Mutating a minibinder against a Dictyobacter VOC domain-containing protein

The starting design is an 81-residue minibinder that lays its helix across the strands of its target, a VOC domain-containing protein from Dictyobacter, while its own strands meet the neighbouring target loops. Every structure and effect on binding described here is computed, not measured.

Target: MPYGFGLLGLYVQDIEKAQQFYVDFLGMTLVPENSTPSFVYLLPTKGTPIALQAASTLPAGSPPQVGGFELNLEVEDLKATWQAWQDRGVEILNEITDMGVGHWFRARGPEGQLISVFQMYPQTAQ

Starting design: GKPKKTVTIQLSKSGKRAVIKVYNSNGKLIGKYILAKDPKYRDKDLTPEEIERTVEFEVPEEDETVLPLLLFMVLRSIEQN

Here is the predicted structure of the unmutated complex.
Amino acid sequence: MPYGFGLLGLYVQDIEKAQQFYVDFLGMTLVPENSTPSFVYLLPTKGTPIALQAASTLPAGSPPQVGGFELNLEVEDLKATWQAWQDRGVEILNEITDMGVGHWFRARGPEGQLISVFQMYPQTAQ
Amino acid sequence: GKPKKTVTIQLSKSGKRAVIKVYNSNGKLIGKYILAKDPKYRDKDLTPEEIERTVEFEVPEEDETVLPLLLFMVLRSIEQN
């Protein structure tokens, strides 16, 4: 199964301070239309986009902690991927879910890291 | 079961606009994200005539990770139109 890196989520405590580092110092491009007050979408010069997201300070079992991340993997066949991961014994957290522009499920890697897997709706040739 | 929040996505007929709404387990609107390719429309709701379809799904109430992915996917879809 081919896997693409669609989006890397970085969990931070202070989004504005992180933004000063990634945008002002490193020169990543903030994309306002992909951003909200609770997360900031950044484009590097090359490669995978990054979302800076406010992490919770709540106890374990809450959203990922400061310093954590989530991989968002794009696949060409989400049903086949779901089945292969289930056959491998991966901890899958939800059924394949329609998000209006594509489908998605979430799972845990072998050390409990959250991984989202998605597939966009097929594009119509223009 | 555990409390769940509901995410709805309204998609425009043009494919260039979307509105995402998030409701908590009590049905209260707790987030609204208006997405548009054209900056002039980034604070404007879709009218009923503009809406092609509405999709919704549920995630656990404490989920803080689905929205960044959803916004990425929706905006990629909008940019393609």

The binder's helix rests against target F39, W104 and F118, and shares the target's T97–V101 loop with the binder's first and fourth strands. Each design mutates the reference, the best binder so far, and is compared with it.

The first design is L35K, on the binder's third strand, where leucine only grazes target E33. The model suggests that it raises affinity, so it becomes the reference. Lysine hydrogen-bonds to target N34 and the backbone of E33, probably suiting this polar loop better than a hydrocarbon side chain.

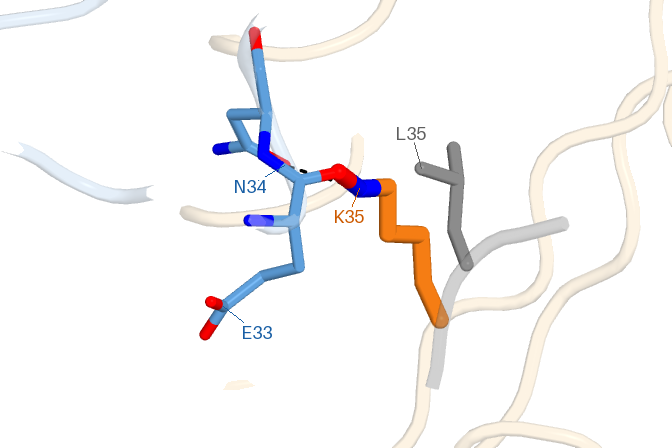
L35K beside target E33 and N34, with the old side chain gray, the new one orange and target residues blue. Dashes in these pictures mark polar contacts in a single prediction; the description keeps to bonds found in a majority of the models.

M73L changes a helix methionine nestled among target M99, V101, G102, F118 and M120. I'd call it a heavy loser for predicted binding. The variant cannot be placed reliably on the target; perhaps this pocket needs methionine's reach and flexibility.

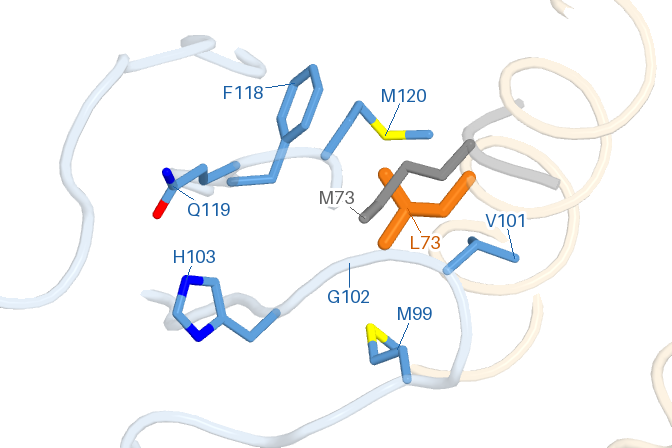
M73L with target M99, V101, G102, F118 and M120.

Y33N replaces a third-strand tyrosine lying against target T36. In predicted binding, the advantage goes to the reference. Asparagine hardly reaches T36, and losing the ring's broad surface seems to outweigh contacts gained elsewhere.

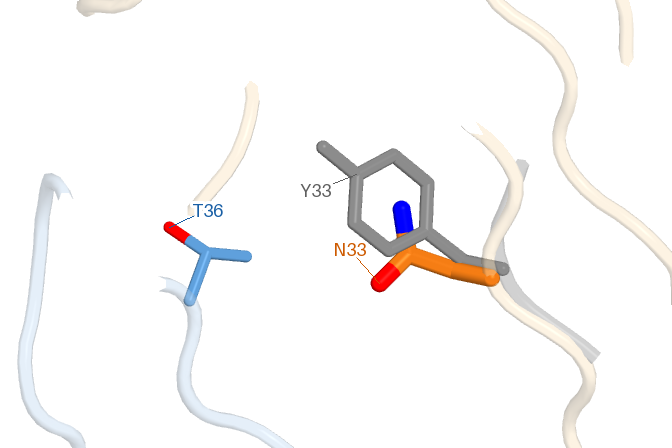
Y33N beside target T36.

L69H alters a helix leucine seated against target N72, W104 and F118. The modelled interaction suffers badly. Histidine hydrogen-bonds to the target backbone at G4, G6 and N72 but leaves W104, and the binder shifts, its F57 losing target T97 and M99. The new bonds apparently cannot repay the lost packing.

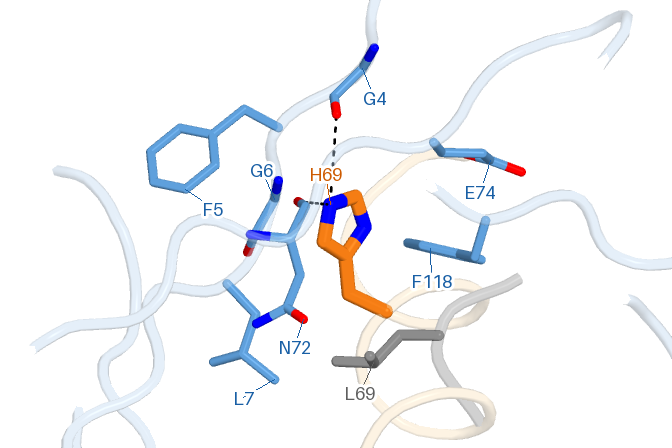
L69H with target G4, G6, N72 and F118, the old binder laid onto the new pose.

L69E puts an acid in place of the same leucine, beside target W104 and F118. Judged against the reference, the predicted hold is far looser. No dependable bound structure emerges, plausibly because burying a charge among aromatic rings is costly.

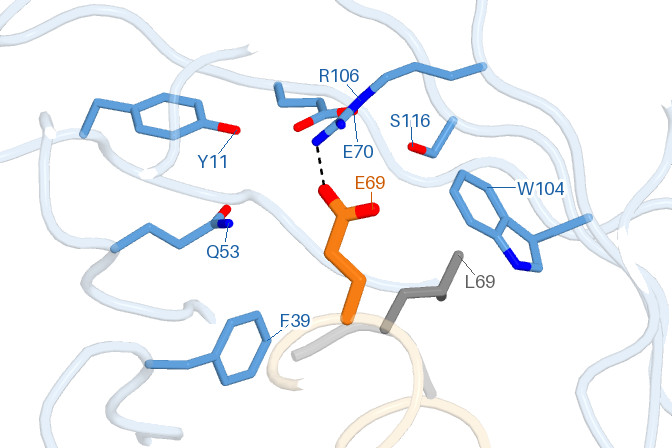
L69E with target residues including E70, W104 and R106.

Q80T shortens a glutamine at the helix's end that leans on target Q123. The model suggests much lower affinity. Threonine only brushes Q123, and binder F72 loses target L7. Shorter reach and threonine's poorer fit in helices may both contribute.

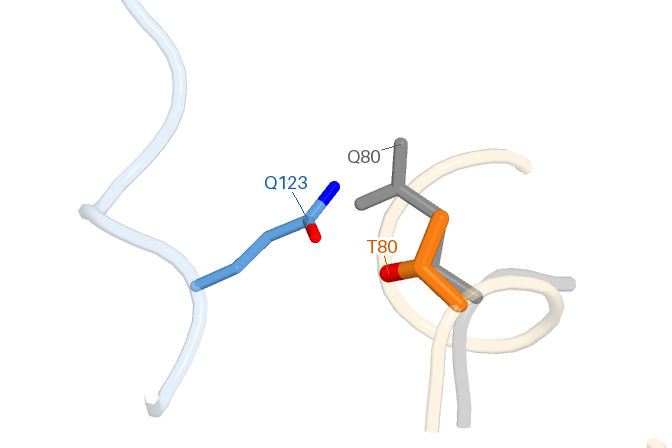
Q80T beside target Q123.

V74L enlarges a helix valine that touches target V101. I'd expect it to lose by a wide margin on binding. Its placement is too uncertain to read contacts from, though the extra bulk may crowd the target loop.

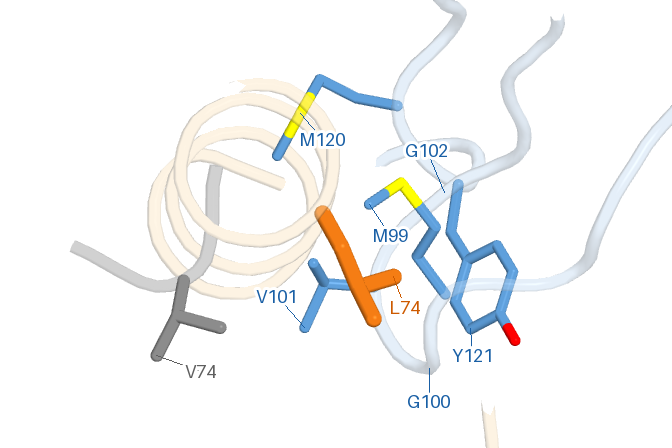
V74L laid onto the earlier design's pose, with target M99–G102, M120 and Y121.

L69M swaps the leucine against target N72, W104 and F118 for another hydrophobic residue. The computed binding comparison favors the reference. Methionine keeps those partners and costs less than histidine or glutamate, suggesting that the site prefers a nonpolar side chain, ideally of leucine's shape.

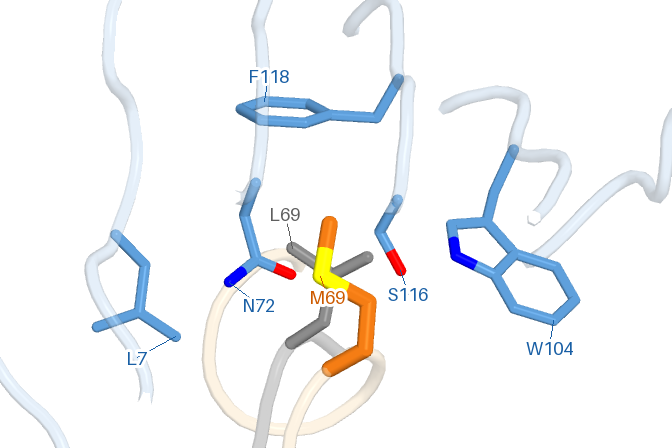
L69M with target N72, W104 and F118.

P68F replaces a proline early in the helix that sits against target F39 and Q53. The predicted interaction suffers. Phenylalanine meets the same residues, but binder L71 loses target F39, so the large ring may disturb neighbouring packing.

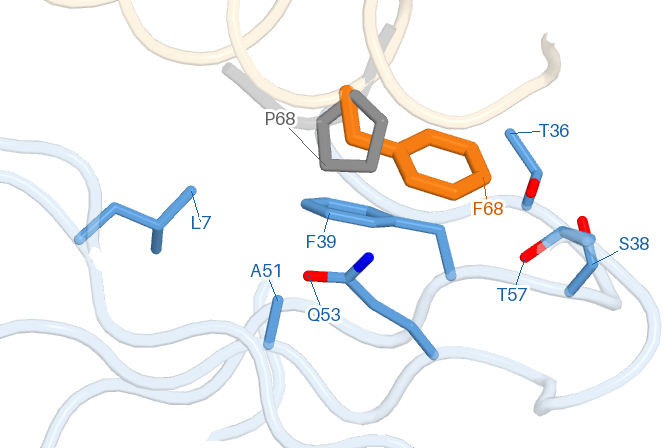
P68F with target residues including F39, A51 and Q53.

F57Y adds a hydroxyl to a fourth-strand ring resting on target T97 and M99. Its modelled hold is looser than the reference's. Tyrosine keeps both partners and the binder gains contacts elsewhere, so the contacts do not explain the loss.

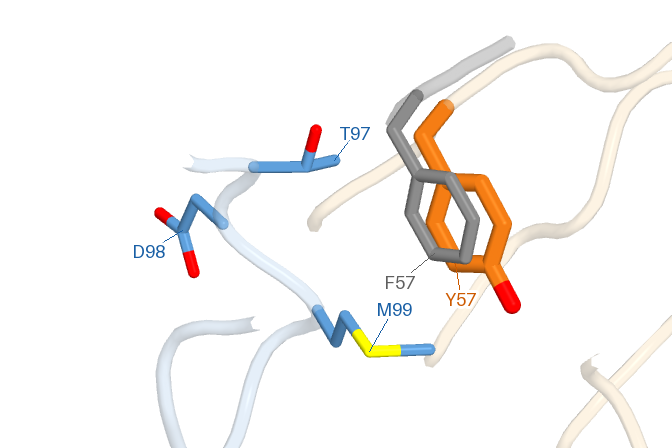
F57Y beside target T97, D98 and M99.

L75D puts an acid where a helix leucine meets target N34. The model suggests higher affinity, and L35K+L75D becomes the reference. Aspartate hydrogen-bonds to N34, likely a better match for that amide. Binder P68 also picks up target A51, although binder K35 gives up its bond to the target's E33 backbone.

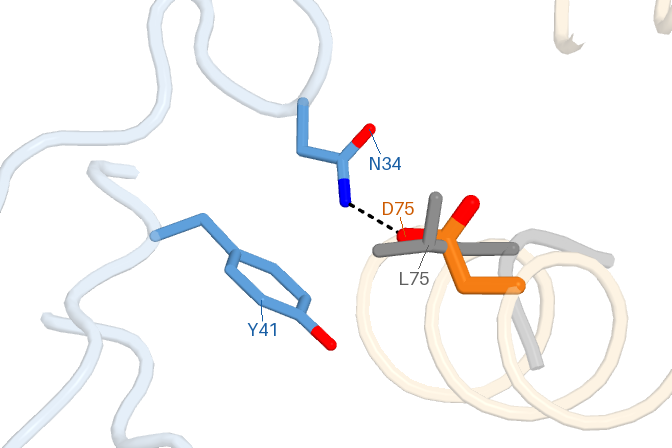
L75D with target N34 and Y41.

Q10K changes a first-strand glutamine with no lasting target contact. I'd call it neutral for predicted binding, and it is not kept. Lysine finds no steady partner either, which probably explains the indifference.

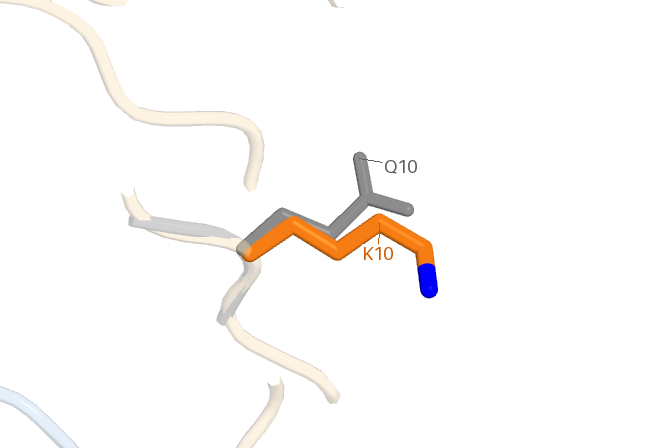
Q10K, with no target residue near enough to draw.

L70D introduces a charge where a helix leucine lies against target M99. For expected binding, the reference has the advantage. Aspartate still touches M99, and binder R53 gains a salt bridge to target D98, but a carboxylate is presumably a poor partner for nonpolar methionine.

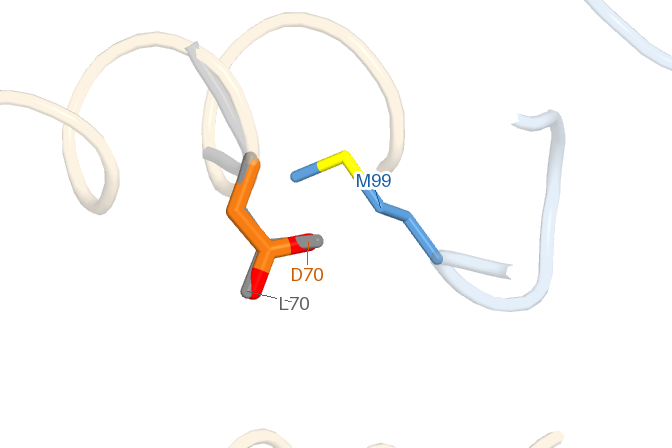
L70D beside target M99.

K21R exchanges a second-strand lysine that has no consistent partner on the target. The modelled interaction is essentially unaffected, and the reference stays. Arginine likewise makes no stable contact, so the swap probably changes little at the interface.

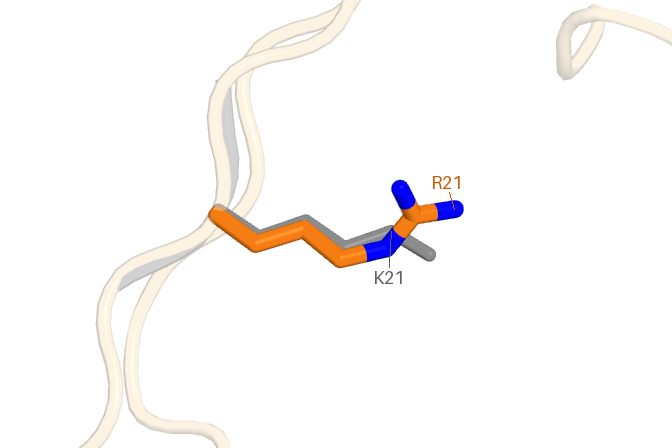
K21R, with no target residue within drawing range.

R76Y replaces a helix arginine that forms a salt bridge with target E74 and rests on M120. Against the reference, the predicted grip is looser. Tyrosine hydrogen-bonds to E74 and still touches M120, suggesting that a neutral hydroxyl cannot stand in for the positive charge.

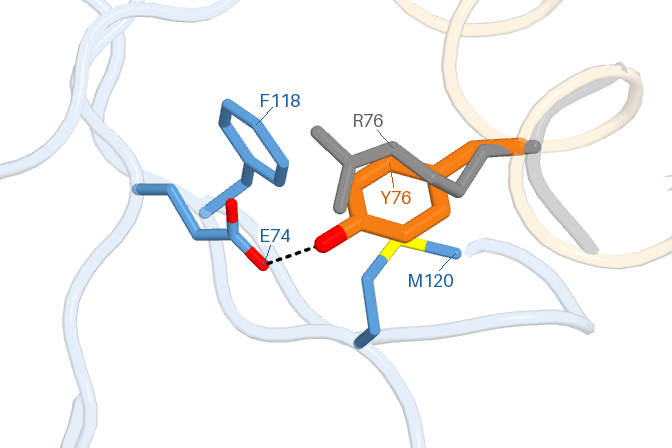
R76Y with target E74, F118 and M120.

E62F changes a loop glutamate that only skims target T57. The model leaves affinity about where it was, so the mutation is dropped. Phenylalanine brushes target T57 and L58, probably burying too little surface to matter.

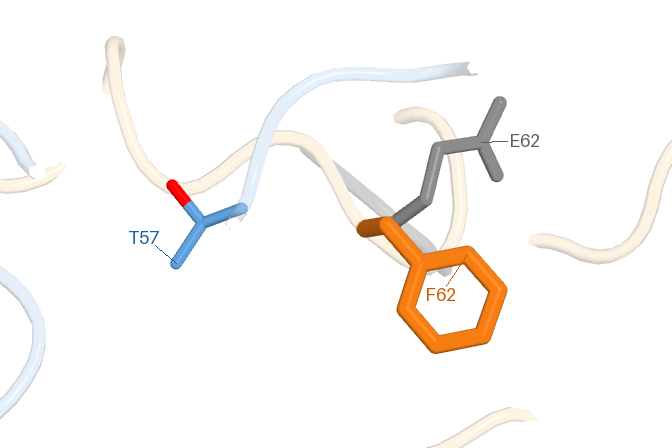
E62F beside target T57.

K35P replaces the lysine introduced earlier, now hydrogen-bonded to target N34. I'd call it a big loser for computed binding. Proline scarcely reaches target E33 and N34. It cannot donate a hydrogen bond and may also distort the binder's strand.

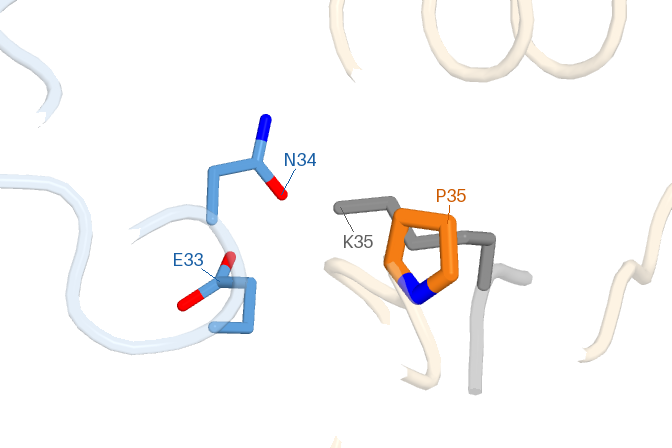
K35P beside target E33 and N34.

F72D removes a helix ring surrounded by target G6, L7, Y41, P49 and F118. Predicted binding is about tied, and the reference stands. Aspartate touches and hydrogen-bonds to Y41, while binder K35 regains the target's E33 backbone. These polar bonds may offset the lost packing.

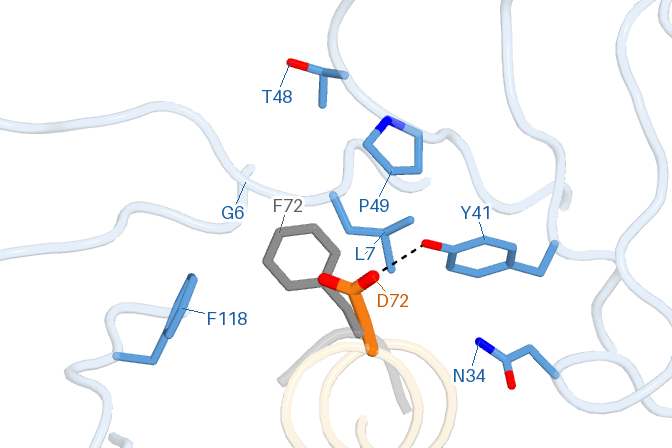
F72D with target G6, L7, Y41, P49 and F118.

The best design overall is L35K+L75D, which has a confidently modelled interface and is predicted to bind far better than the start.

Final design: GKPKKTVTIQLSKSGKRAVIKVYNSNGKLIGKYIKAKDPKYRDKDLTPEEIERTVEFEVPEEDETVLPLLLFMVDRSIEQN

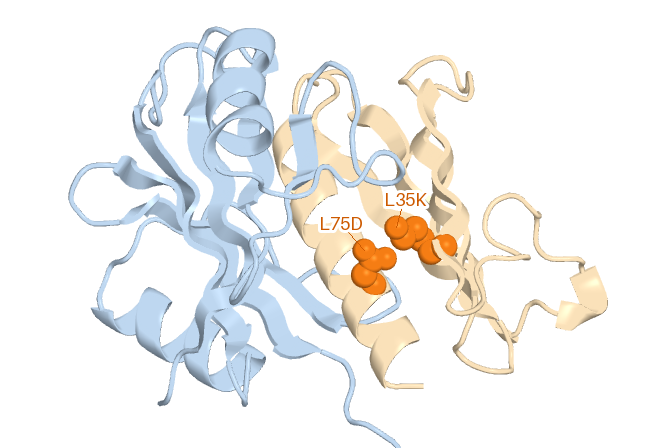
The final complex, target pale blue and binder pale orange, with the L35K and L75D side chains as orange spheres.

The predictions favor a closely fitted nonpolar core on the binder's helix: L69 against target W104 and F118, and L70, M73 and V74 along target M99–V101. They argue against burying polar groups at binder positions 69 and 70, and even against the conservative swaps L69M, M73L and V74L. Around that core, they favor keeping binder Y33, F57, P68 and Q80, along with the positive charge of R76 opposite target E74.

Both predicted gains come from giving target N34 a hydrogen-bonding partner in place of leucine, with lysine at binder position 35 and aspartate at 75; proline at 35 is best avoided. The changes tried at binder positions 10, 21 and 62 make little difference, and position 72 accepts either phenylalanine or aspartate, so extensive contact alone does not make a residue indispensable.